# Designing a minibinder for a Natrinema cupin protein

The target is a cupin domain-containing protein from Natrinema, and the sequence used here may be just one domain of it.

Target sequence: MAPEHDGLAAEHFQLSGGTDLTPLLEGLHEDACQCPHWGYVIAGEITVQYSDGSREVDEAGDLLYWPPGHTLWVDDDAEFVLFSPHEDHTAVFDHVAAKTDE

Starting binder, 93 residues: RLTAEEFREIMKRVFRLMAETFLDDPRYDEVELDIESVPDDPDDPDLHRFRMTVRFFDDDDDVIRVLSRDVYLRLDFPLGPFPYSERLRRKRR

Predicted complex (target, then binder):
């Protein structure tokens, strides 16, 4: 039972250049993150690809909104903050952690 | 590198963006976004807590949905009070 189903998680991320989340999202619906994210890019650039094939690049200073059905990678180091529904975020995080341990 | 003031402004911009994404649903004509600080837990002072309340209005200016979410943000510096309120209307056609 998660009494915080209505809560948001806010996390600060630092990803090293060359990081690609795509293989870590394998197994989720459409092999993509279904958790919506709102956030802000502090440094670097993030390439986001959606399940419909569209792409965006979010760069330092940008506000971002990633609707469900996305993956991402960074060519160089990137730093950003994400706000996400707590329950949805926890589910994706647990999946990624399990994939990393494989 | 970010000051508390800069971080608060970023947070306001992110919350506004959230409210705008809610207006993509054609059921809603306007939303009202309110952010207020929730009293700190004295056992965990680095955890900053906010309550986001979104009121959804139809074309007749009646509230037809209320969404309340607690926001948890861990910082090792004081953020300060964060009251913020804004009402946004869907752009028609």
């Amino acid at each position: 039972m998660a009494p915080e189903h209505d809560g948001l998680a806010a996390e600060h991320f630092q990803l090293s250049g060359g990081t690609d989340l795509t293989p870590l999202l394998e197994g989720l619906h459409e092999d993509a993150c279904q958790c919506p994210h709102w956030g802000y890019v502090i440094a670097g650039e993030i390439t986001v690809q959606y399940s419909d094939g569209s792409r965006e690049v979010d760069e330092a200073g940008d506000l971002l909104y990633w609707p469900p059905g996305h993956t991402l990678w960074v060519d160089d180091d990137a730093e950003f903050v994400l706000f996400s529904p707590h329950e949805d975020h926890t589910a994706v995080f647990d999946h990624v952690a399990a994939k990393t341990d494989e | 590198r970010l000051t508390a003031e800069e971080f608060r402004e970023i947070m306001k911009r992110v919350f506004r963006l959230m409210a705008e994404t809610f207006l993509d649903d054609p059921r809603y004509d306007e939303v009202e976004l309110d952010i207020e600080s929730v009293p700190d837990d004295p056992d965990d002072p680095d955890l900053h807590r906010f309550r986001m309340t979104v009121r959804f209005f139809d074309d007749d200016d009646d509230v037809i949905r209320v969404l309340s979410r607690d926001v948890y943000l861990r910082l090792d510096f004081p953020l300060g009070p964060f009251p913020y309120s804004e009402r946004l209307r869907r752009k028609r056609r």

The site has two parts. The binder's first helix lies across a largely nonpolar sheet surface that includes target Trp38, Gly39, Tyr40 and Phe83. Its third strand pairs with the backbone of target Leu8 and Ala10. All structures and binding outcomes here are computed, not measured.

## Round 1: Val14 to His, Leu17 to Ile

This pair seems, in the prediction, to hurt binding. Both positions lie in the binder's helix, where Val14 covers target Trp38, Gly39 and Phe83, and Leu17 leans on Trp38. Histidine may be too polar for that patch, but the variant cannot be placed reliably, so this is conjecture.

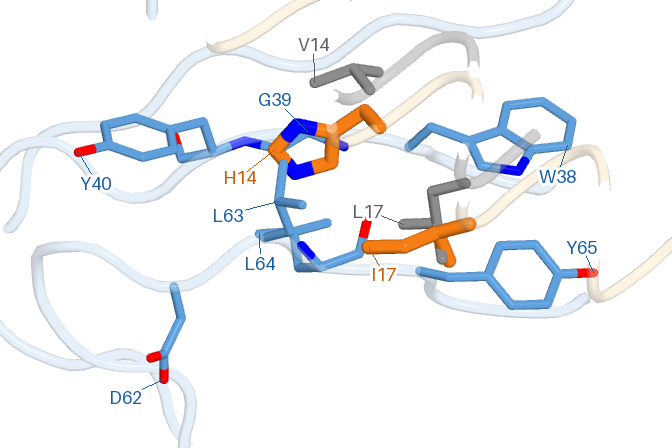
Val14 to His and Leu17 to Ile, overlaid on the earlier pose near target Trp38 and Gly39, with old side chains gray, new ones orange and target residues blue. The close-ups each come from a single predicted structure, whose polar contacts are dashed; the text follows the consensus of the predictions, so the two can differ.

## Round 2: Arg13 to Asn, Leu17 to Ile, Tyr72 to Leu, Leu73 to Ile

With these edits adopted, the binder is predicted to hold the target more loosely. Originally, helix residues Arg13 and Leu17 touch target Leu63 and Trp38, while strand residues Tyr72 and Leu73 meet target Ala10. The new pose is uncertain, though asparagine and isoleucine both suit helices less well than the residues they replace.

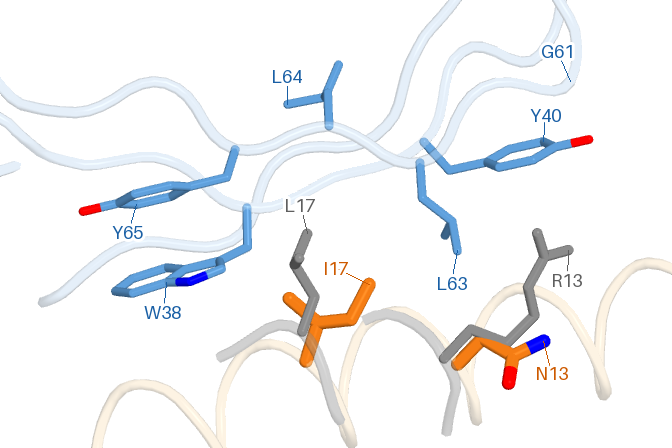
Leu17 to Ile and Arg13 to Asn, with target Trp38, Tyr40 and Leu63.

## Round 3: Ile10 to Phe, Arg69 to Ser, Val71 to Ile, Tyr72 to Phe

Next to the starting design, this variant is expected to bind worse. Ile10 in the binder's helix rests against target Tyr40, and the three strand residues all contact target Leu8. No dependable pose emerges to show which edit matters. The starting design remains the best so far.

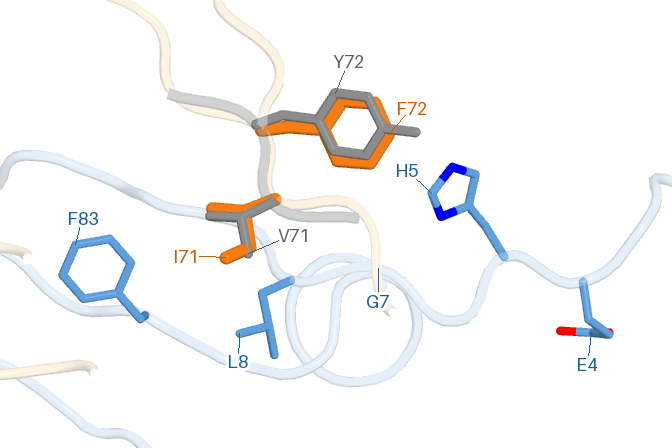
Tyr72 to Phe and Val71 to Ile, with target Glu4, Leu8 and Phe83.

## Round 4: Asp70 to Tyr

In this variant, predicted recognition of the target is better. This strand position keeps its backbone hydrogen bond to target Leu8, and the new ring lies against target Glu4. Binder Tyr72 also reaches Glu4, while binder Met18 loses target Phe83. Added packing and the removal of a negative charge near an acidic stretch of the target could both contribute. Tyr70 is carried forward.

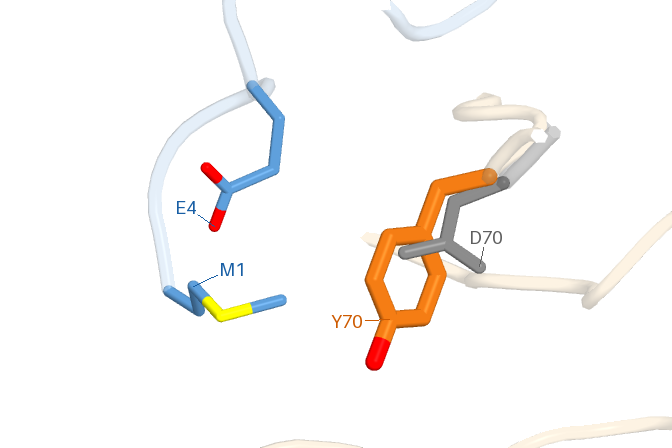
Asp70 to Tyr, with target Met1 and Glu4.

## Round 5: Ile10 to Gln, Leu17 to Arg

Introducing these edits lowers the binder's computed affinity. Ile10 and Leu17 give the helix nonpolar contacts with target Tyr40, Trp38, Leu63 and Leu64. Burying polar replacements there would plausibly be costly, although their placement is unresolved.

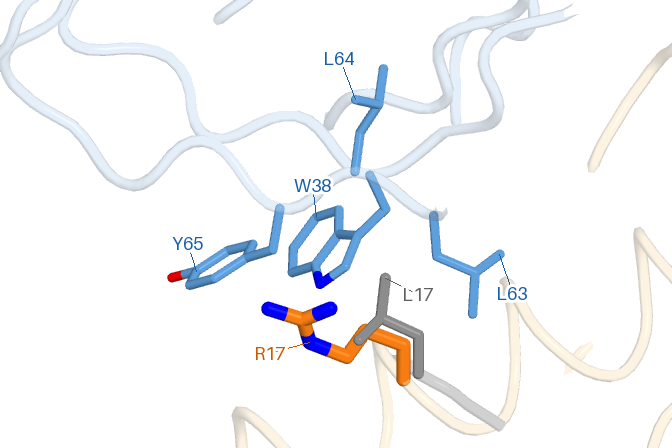
Leu17 to Arg, with target Trp38, Leu63, Leu64 and Tyr65.

## Round 6: Thr21 to Trp, Tyr72 to Thr

This pair is worth a look because it greatly impairs modelled binding. In the best design so far, helix residue Thr21 hydrogen-bonds to target Trp38, and strand residue Tyr72 reaches target Pro3 and Glu4. Tryptophan lacks threonine's hydroxyl, and threonine lacks tyrosine's reach. Either may matter, but there is no trustworthy pose to check.

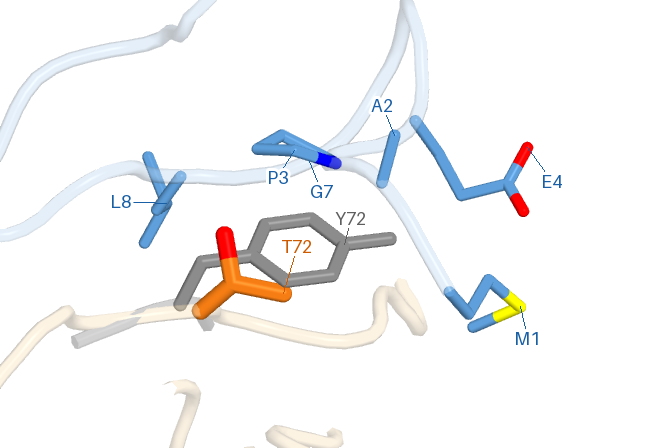
Tyr72 to Thr, overlaid on the earlier pose near target Pro3, Glu4 and Leu8.

## Round 7: Val14 to Leu, Leu17 to Met, Tyr70 to Trp, Val71 to Tyr

These edits seem to hurt predicted binding badly. Binder Val14 and Val71 approach target Phe83 from the helix and the strand, while Leu17 meets target Trp38 and Tyr70 meets target Glu4. Enlarging both valines might crowd the interface, though the model settles on no clear arrangement.

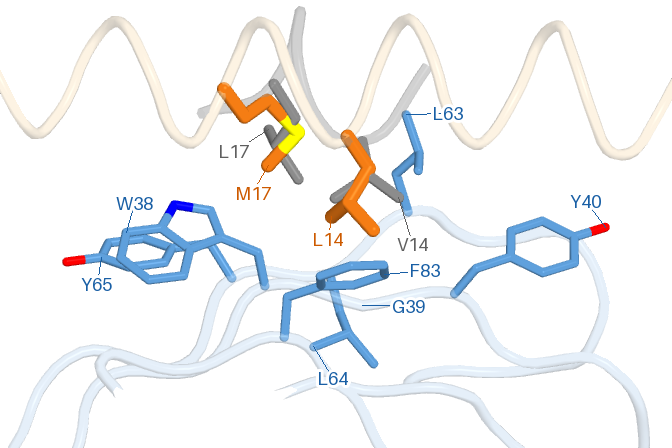
Val14 to Leu and Leu17 to Met, with target Trp38, Gly39 and Phe83.

## Round 8: Thr21 to Ser, Tyr70 to Glu, Tyr72 to Asp, Leu73 to Met

Once these edits are made, the binder is expected to bind far more loosely. They alter the helix contact with target Trp38, the strand contact with target Ala10, and both tyrosines beside target Glu4. The pose is unreliable, but acidic replacements might be repelled by that glutamate.

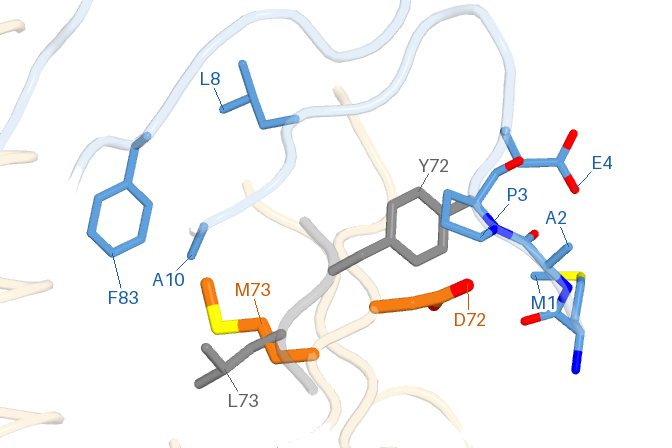
Tyr72 to Asp and Leu73 to Met, overlaid on the earlier pose near target Glu4, Leu8 and Ala10.

## Round 9: Phe15 to Ile, Leu17 to Ile, Leu47 to Tyr, Arg49 to Phe

Against the best design so far, this variant is predicted to bind worse, and its placement is in doubt. Helix residues Phe15 and Leu17 originally touch target Phe83 and Trp38. Leu47, in a binder loop, only grazes the target, and Arg49, in the second strand, makes no lasting contact. Isoleucine at 17 again accompanies a loss, though never as the sole edit.

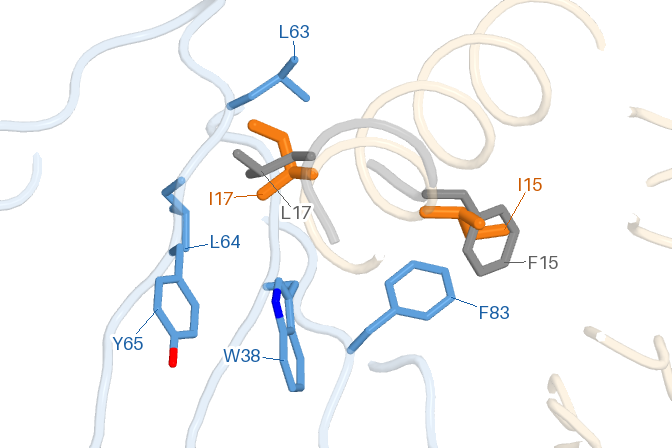
Leu17 to Ile and Phe15 to Ile, with target Trp38, Leu63 and Phe83.

## Round 10: Arg13 to Phe, Met18 to Leu, Arg69 to Lys, Tyr70 to Phe

Here, computed recognition of the target is much poorer. Before the edits, binder Arg13 touches target Leu63, Met18 spans target Leu8 and Trp38, Arg69 hydrogen-bonds to the backbone of target Asp6, and Tyr70 meets target Glu4. Most of these swaps look conservative, and without a credible pose the loss is unexplained.

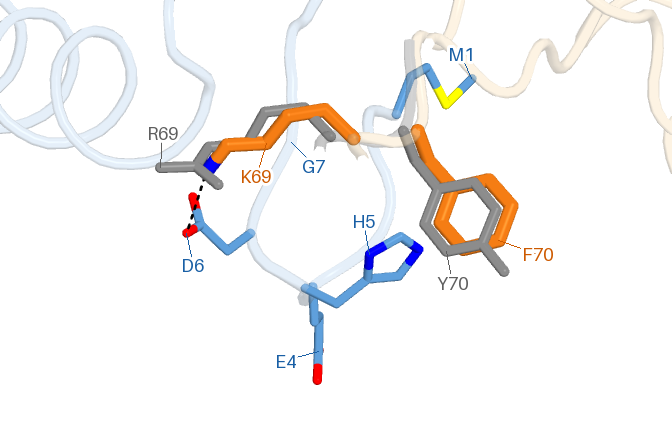
Tyr70 to Phe and Arg69 to Lys, with target Glu4, Asp6 and Gly7.

## Round 11: Val14 to Leu, Arg49 to Leu

Introducing this pair lowers predicted affinity. Binder Leu14 keeps target Gly39 and Phe83 but trades Trp38 for Tyr40 and Val81. Binder position 49 still makes no stable contact. Elsewhere, binder Met18 regains target Phe83, Val71 loses it, and Tyr70 leaves target Glu4. Glycine leaves a shallow space that may suit valine better than the longer leucine, although the edit at 49 could also contribute.

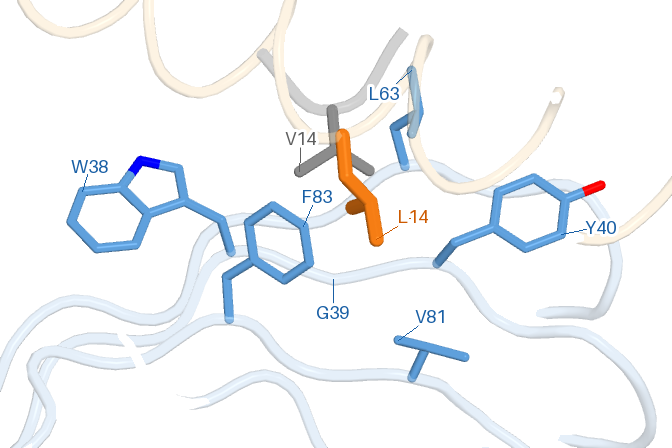
Val14 to Leu, with target Trp38, Gly39, Tyr40, Val81 and Phe83.

## Round 12: Thr21 to Tyr, Arg69 to His

These edits deserve a look because they sharply impair modelled binding. They replace the helix residue that hydrogen-bonds to target Trp38 and the strand residue that hydrogen-bonds to target Asp6. As in round 6, a large ring at binder position 21 may fit poorly, but the new geometry is uncertain.

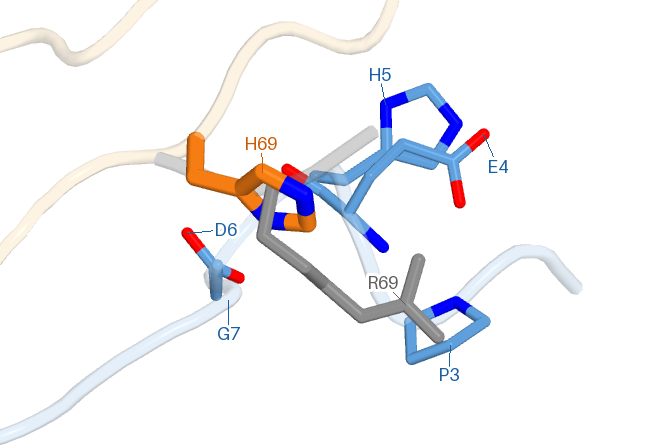
Arg69 to His, with target His5, Asp6 and Gly7.

## Round 13: Ile10 to Phe

This edit seems to hurt computed binding severely, and here the cause is a single side chain. Binder Ile10 sits against target Tyr40, whereas the phenylalanine variant finds no convincing pose. Together with the glutamine of round 5, this suggests the position needs a compact aliphatic shape as well as hydrophobicity.

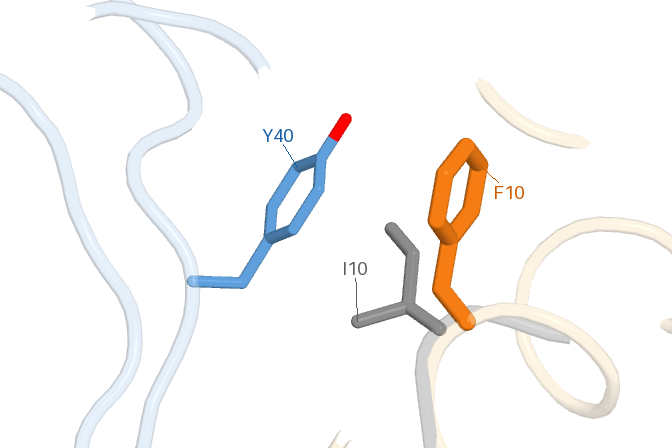
Ile10 to Phe, overlaid on the earlier pose beside target Tyr40.

## Round 14: Phe22 to Tyr, Asp44 to Arg

With this pair adopted, the binder is predicted to bind more tightly. Helix residue Phe22 only brushed target Trp38, loop residue Asp44 only brushed target Met1, and neither replacement makes a lasting contact.

The differences appear elsewhere. Binder Arg74 gains a backbone hydrogen bond with target Ala10 and lies against Glu11, binder Leu75 takes over from Leu73 against Ala10, and Tyr70 leaves target Glu4. A more positive binder may suit this acidic target, but the contacts do not explain how either edit acts. Both are carried forward.

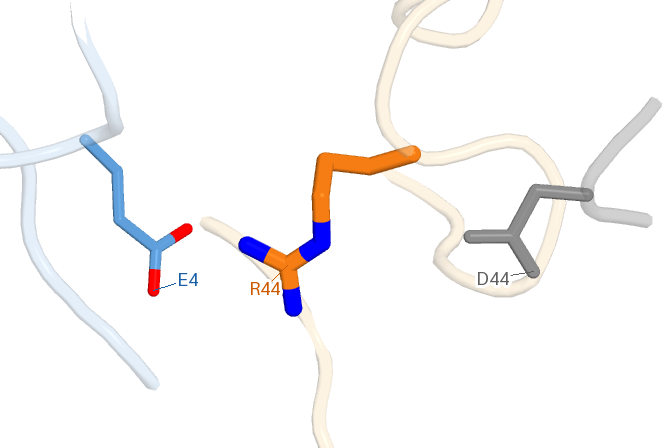
Asp44 to Arg near target Glu4, with the old binder overlaid on the new pose.

## Round 15: Thr21 to Gln, Arg74 to Ser

Next to the best design so far, this variant is expected to bind about equally well. Binder Gln21 keeps the hydrogen bond to target Trp38 but gives up Tyr65. Ser74, in the loop after the third strand, keeps the backbone bond to target Ala10 but loses Glu11 and His86. New contacts from binder Leu2, Phe7 and Ile10 may offset these and other losses. The edits are not kept.

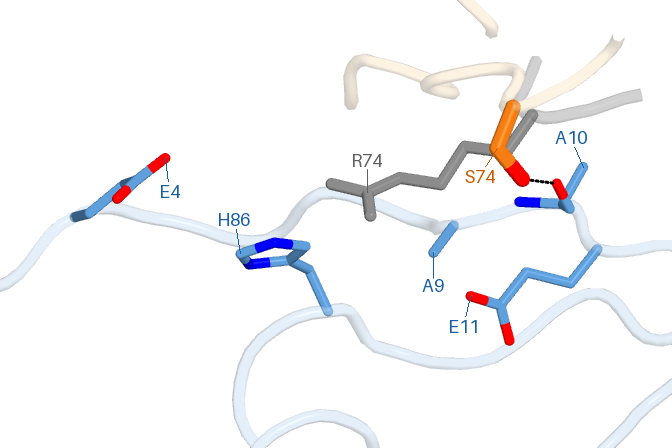
Arg74 to Ser, with target Ala10, Glu11 and His86.

## Round 16: Met11 to Thr, Thr21 to Gln, His48 to Gln, Thr53 to Ile

In this variant, predicted recognition is far better. In the helix, the smaller Thr11 still touches target Phe83, and Gln21 again hydrogen-bonds to target Trp38 without touching Tyr65. Binder positions 48 and 53, in the second strand, have no stable target contact before or after.

Binder Leu2 gains target His12, and Phe7 gains target Ala10 and Phe83, while Leu17 and Leu75 lose contacts. Threonine may leave room for Phe7, and isoleucine may stabilize the strand. However, similar contacts appeared in round 15 without an improvement, so no single edit earns the credit. All four are carried forward.

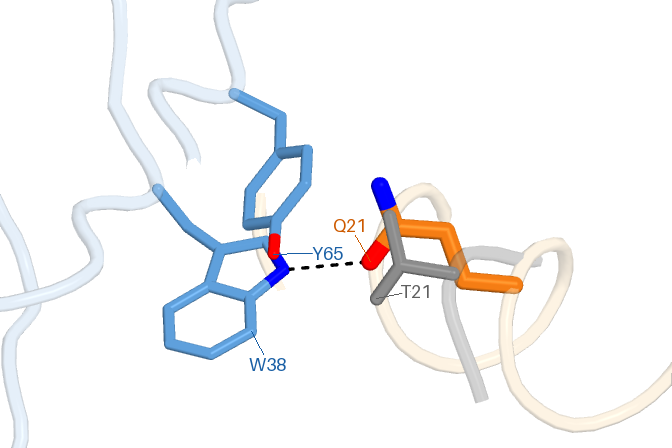
Thr21 to Gln, with target Trp38 and Tyr65.

## Round 17: Val14 to Leu, Ser68 to Ala, Arg69 to Asn, Arg74 to Lys

Introducing these edits greatly lowers computed affinity and leaves the pose undetermined. Strand residues Ser68 and Arg69 have little or no target contact beforehand, but binder Val14 covers target Gly39 and Arg74 forms a salt bridge with target Glu11. Lysine keeps that charge, and leucine at 14 has accompanied losses before, making it a plausible suspect.

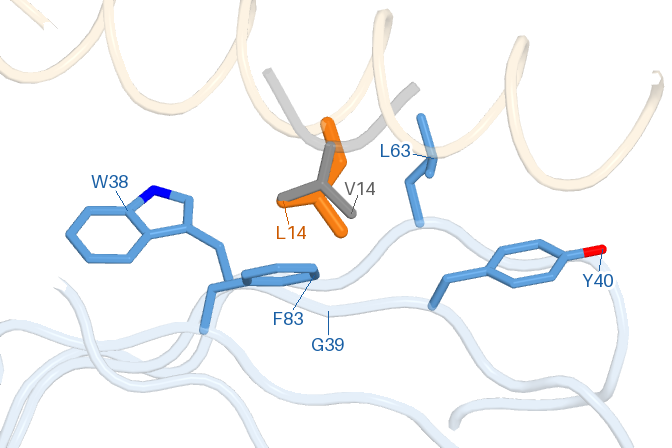
Val14 to Leu, with target Trp38, Gly39 and Phe83.

## Round 18: Phe7 to Tyr, Gln21 to Trp, Ile64 to Leu, Arg74 to His

This set merits a look because it strongly impairs predicted binding. The pose shifts, and binder Tyr7 leaves target Ala10 and Phe83, perhaps because its hydroxyl is hard to bury. Binder Trp21 touches target Trp38 and Tyr65 but loses the hydrogen bond. His74 stays beside target Glu11 without the salt bridge, and strand position 64 remains out of contact. Binder Leu2 and Ile10 also lose contacts, so the damage is spread widely.

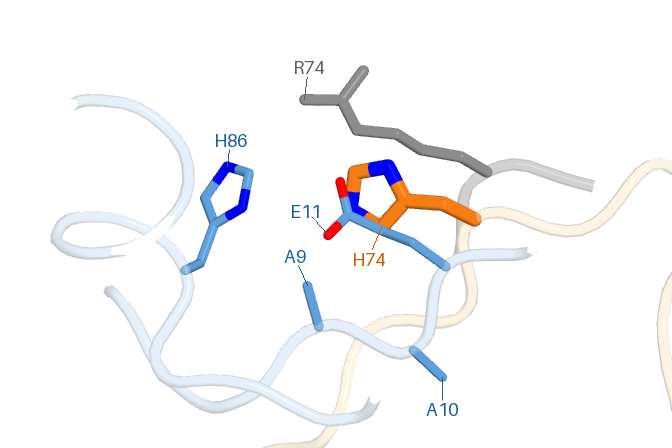
Arg74 to His, with target Ala9, Ala10 and Glu11.

## Round 19: Arg69 to Val, Pro81 to Asp

These edits seem not to matter for modelled binding. Strand position 69 only skims the target near Gly7 with either side chain, and binder loop position 81 makes no lasting contact. Both appear peripheral in this design, and neither edit is kept.

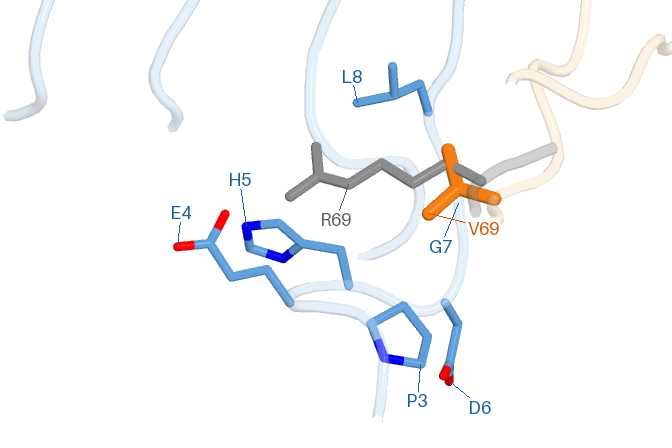
Arg69 to Val, with target His5, Asp6 and Gly7.

## The final design

The best design overall comes from round 16. It carries Met11 to Thr, Thr21 to Gln, Phe22 to Tyr, Asp44 to Arg, His48 to Gln, Thr53 to Ile and Asp70 to Tyr. It is predicted to bind far better than the start, with a confidently modelled interface.

Final sequence: RLTAEEFREITKRVFRLMAEQYLDDPRYDEVELDIESVPDDPDRPDLQRFRMIVRFFDDDDDVIRVLSRYVYLRLDFPLGPFPYSERLRRKRR

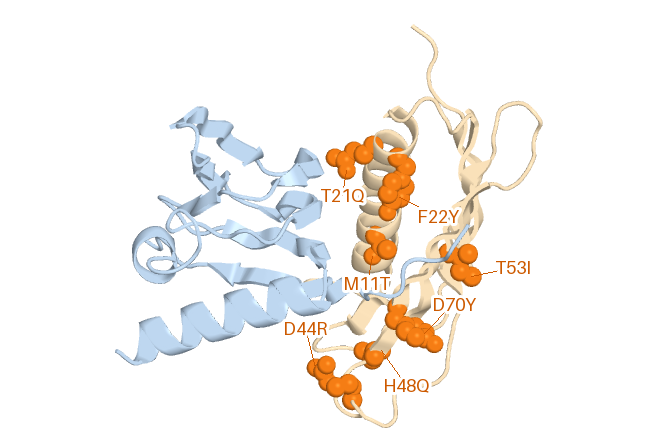
The final complex, with the target pale blue, the binder pale orange and side chains that differ from the start as orange spheres.

## What this target wants from a binder

The predictions favor a closely fitted, mostly nonpolar helix face. Binder Ile10 meets target Tyr40, Ile42 and Val81, Val14 sits over target Gly39, and Leu17 and Met18 contact target Trp38. Binder Phe7, Thr11, Phe15 and Val71 gather around target Phe83. Toward the edges, binder Leu2 touches target His12, Arg13 hydrogen-bonds to target Tyr40, and position 21 appears to suit a hydrogen-bonding partner for Trp38, such as glutamine or threonine.

They also favor backbone pairing of binder positions 70, 72 and 74 with target Leu8 and Ala10. Tyrosine outperforms aspartate at 70, although its contact with target Glu4 does not last. Binder Arg74 complements target Glu11, but a variant with serine there holds level.

The clearest thing to avoid is phenylalanine at binder position 10. The predictions also disfavor larger residues at 14, polar ones at 10 and 17, aromatic rings at 21, and acidic ones at 70 and 72, though most of that evidence comes from combined edits.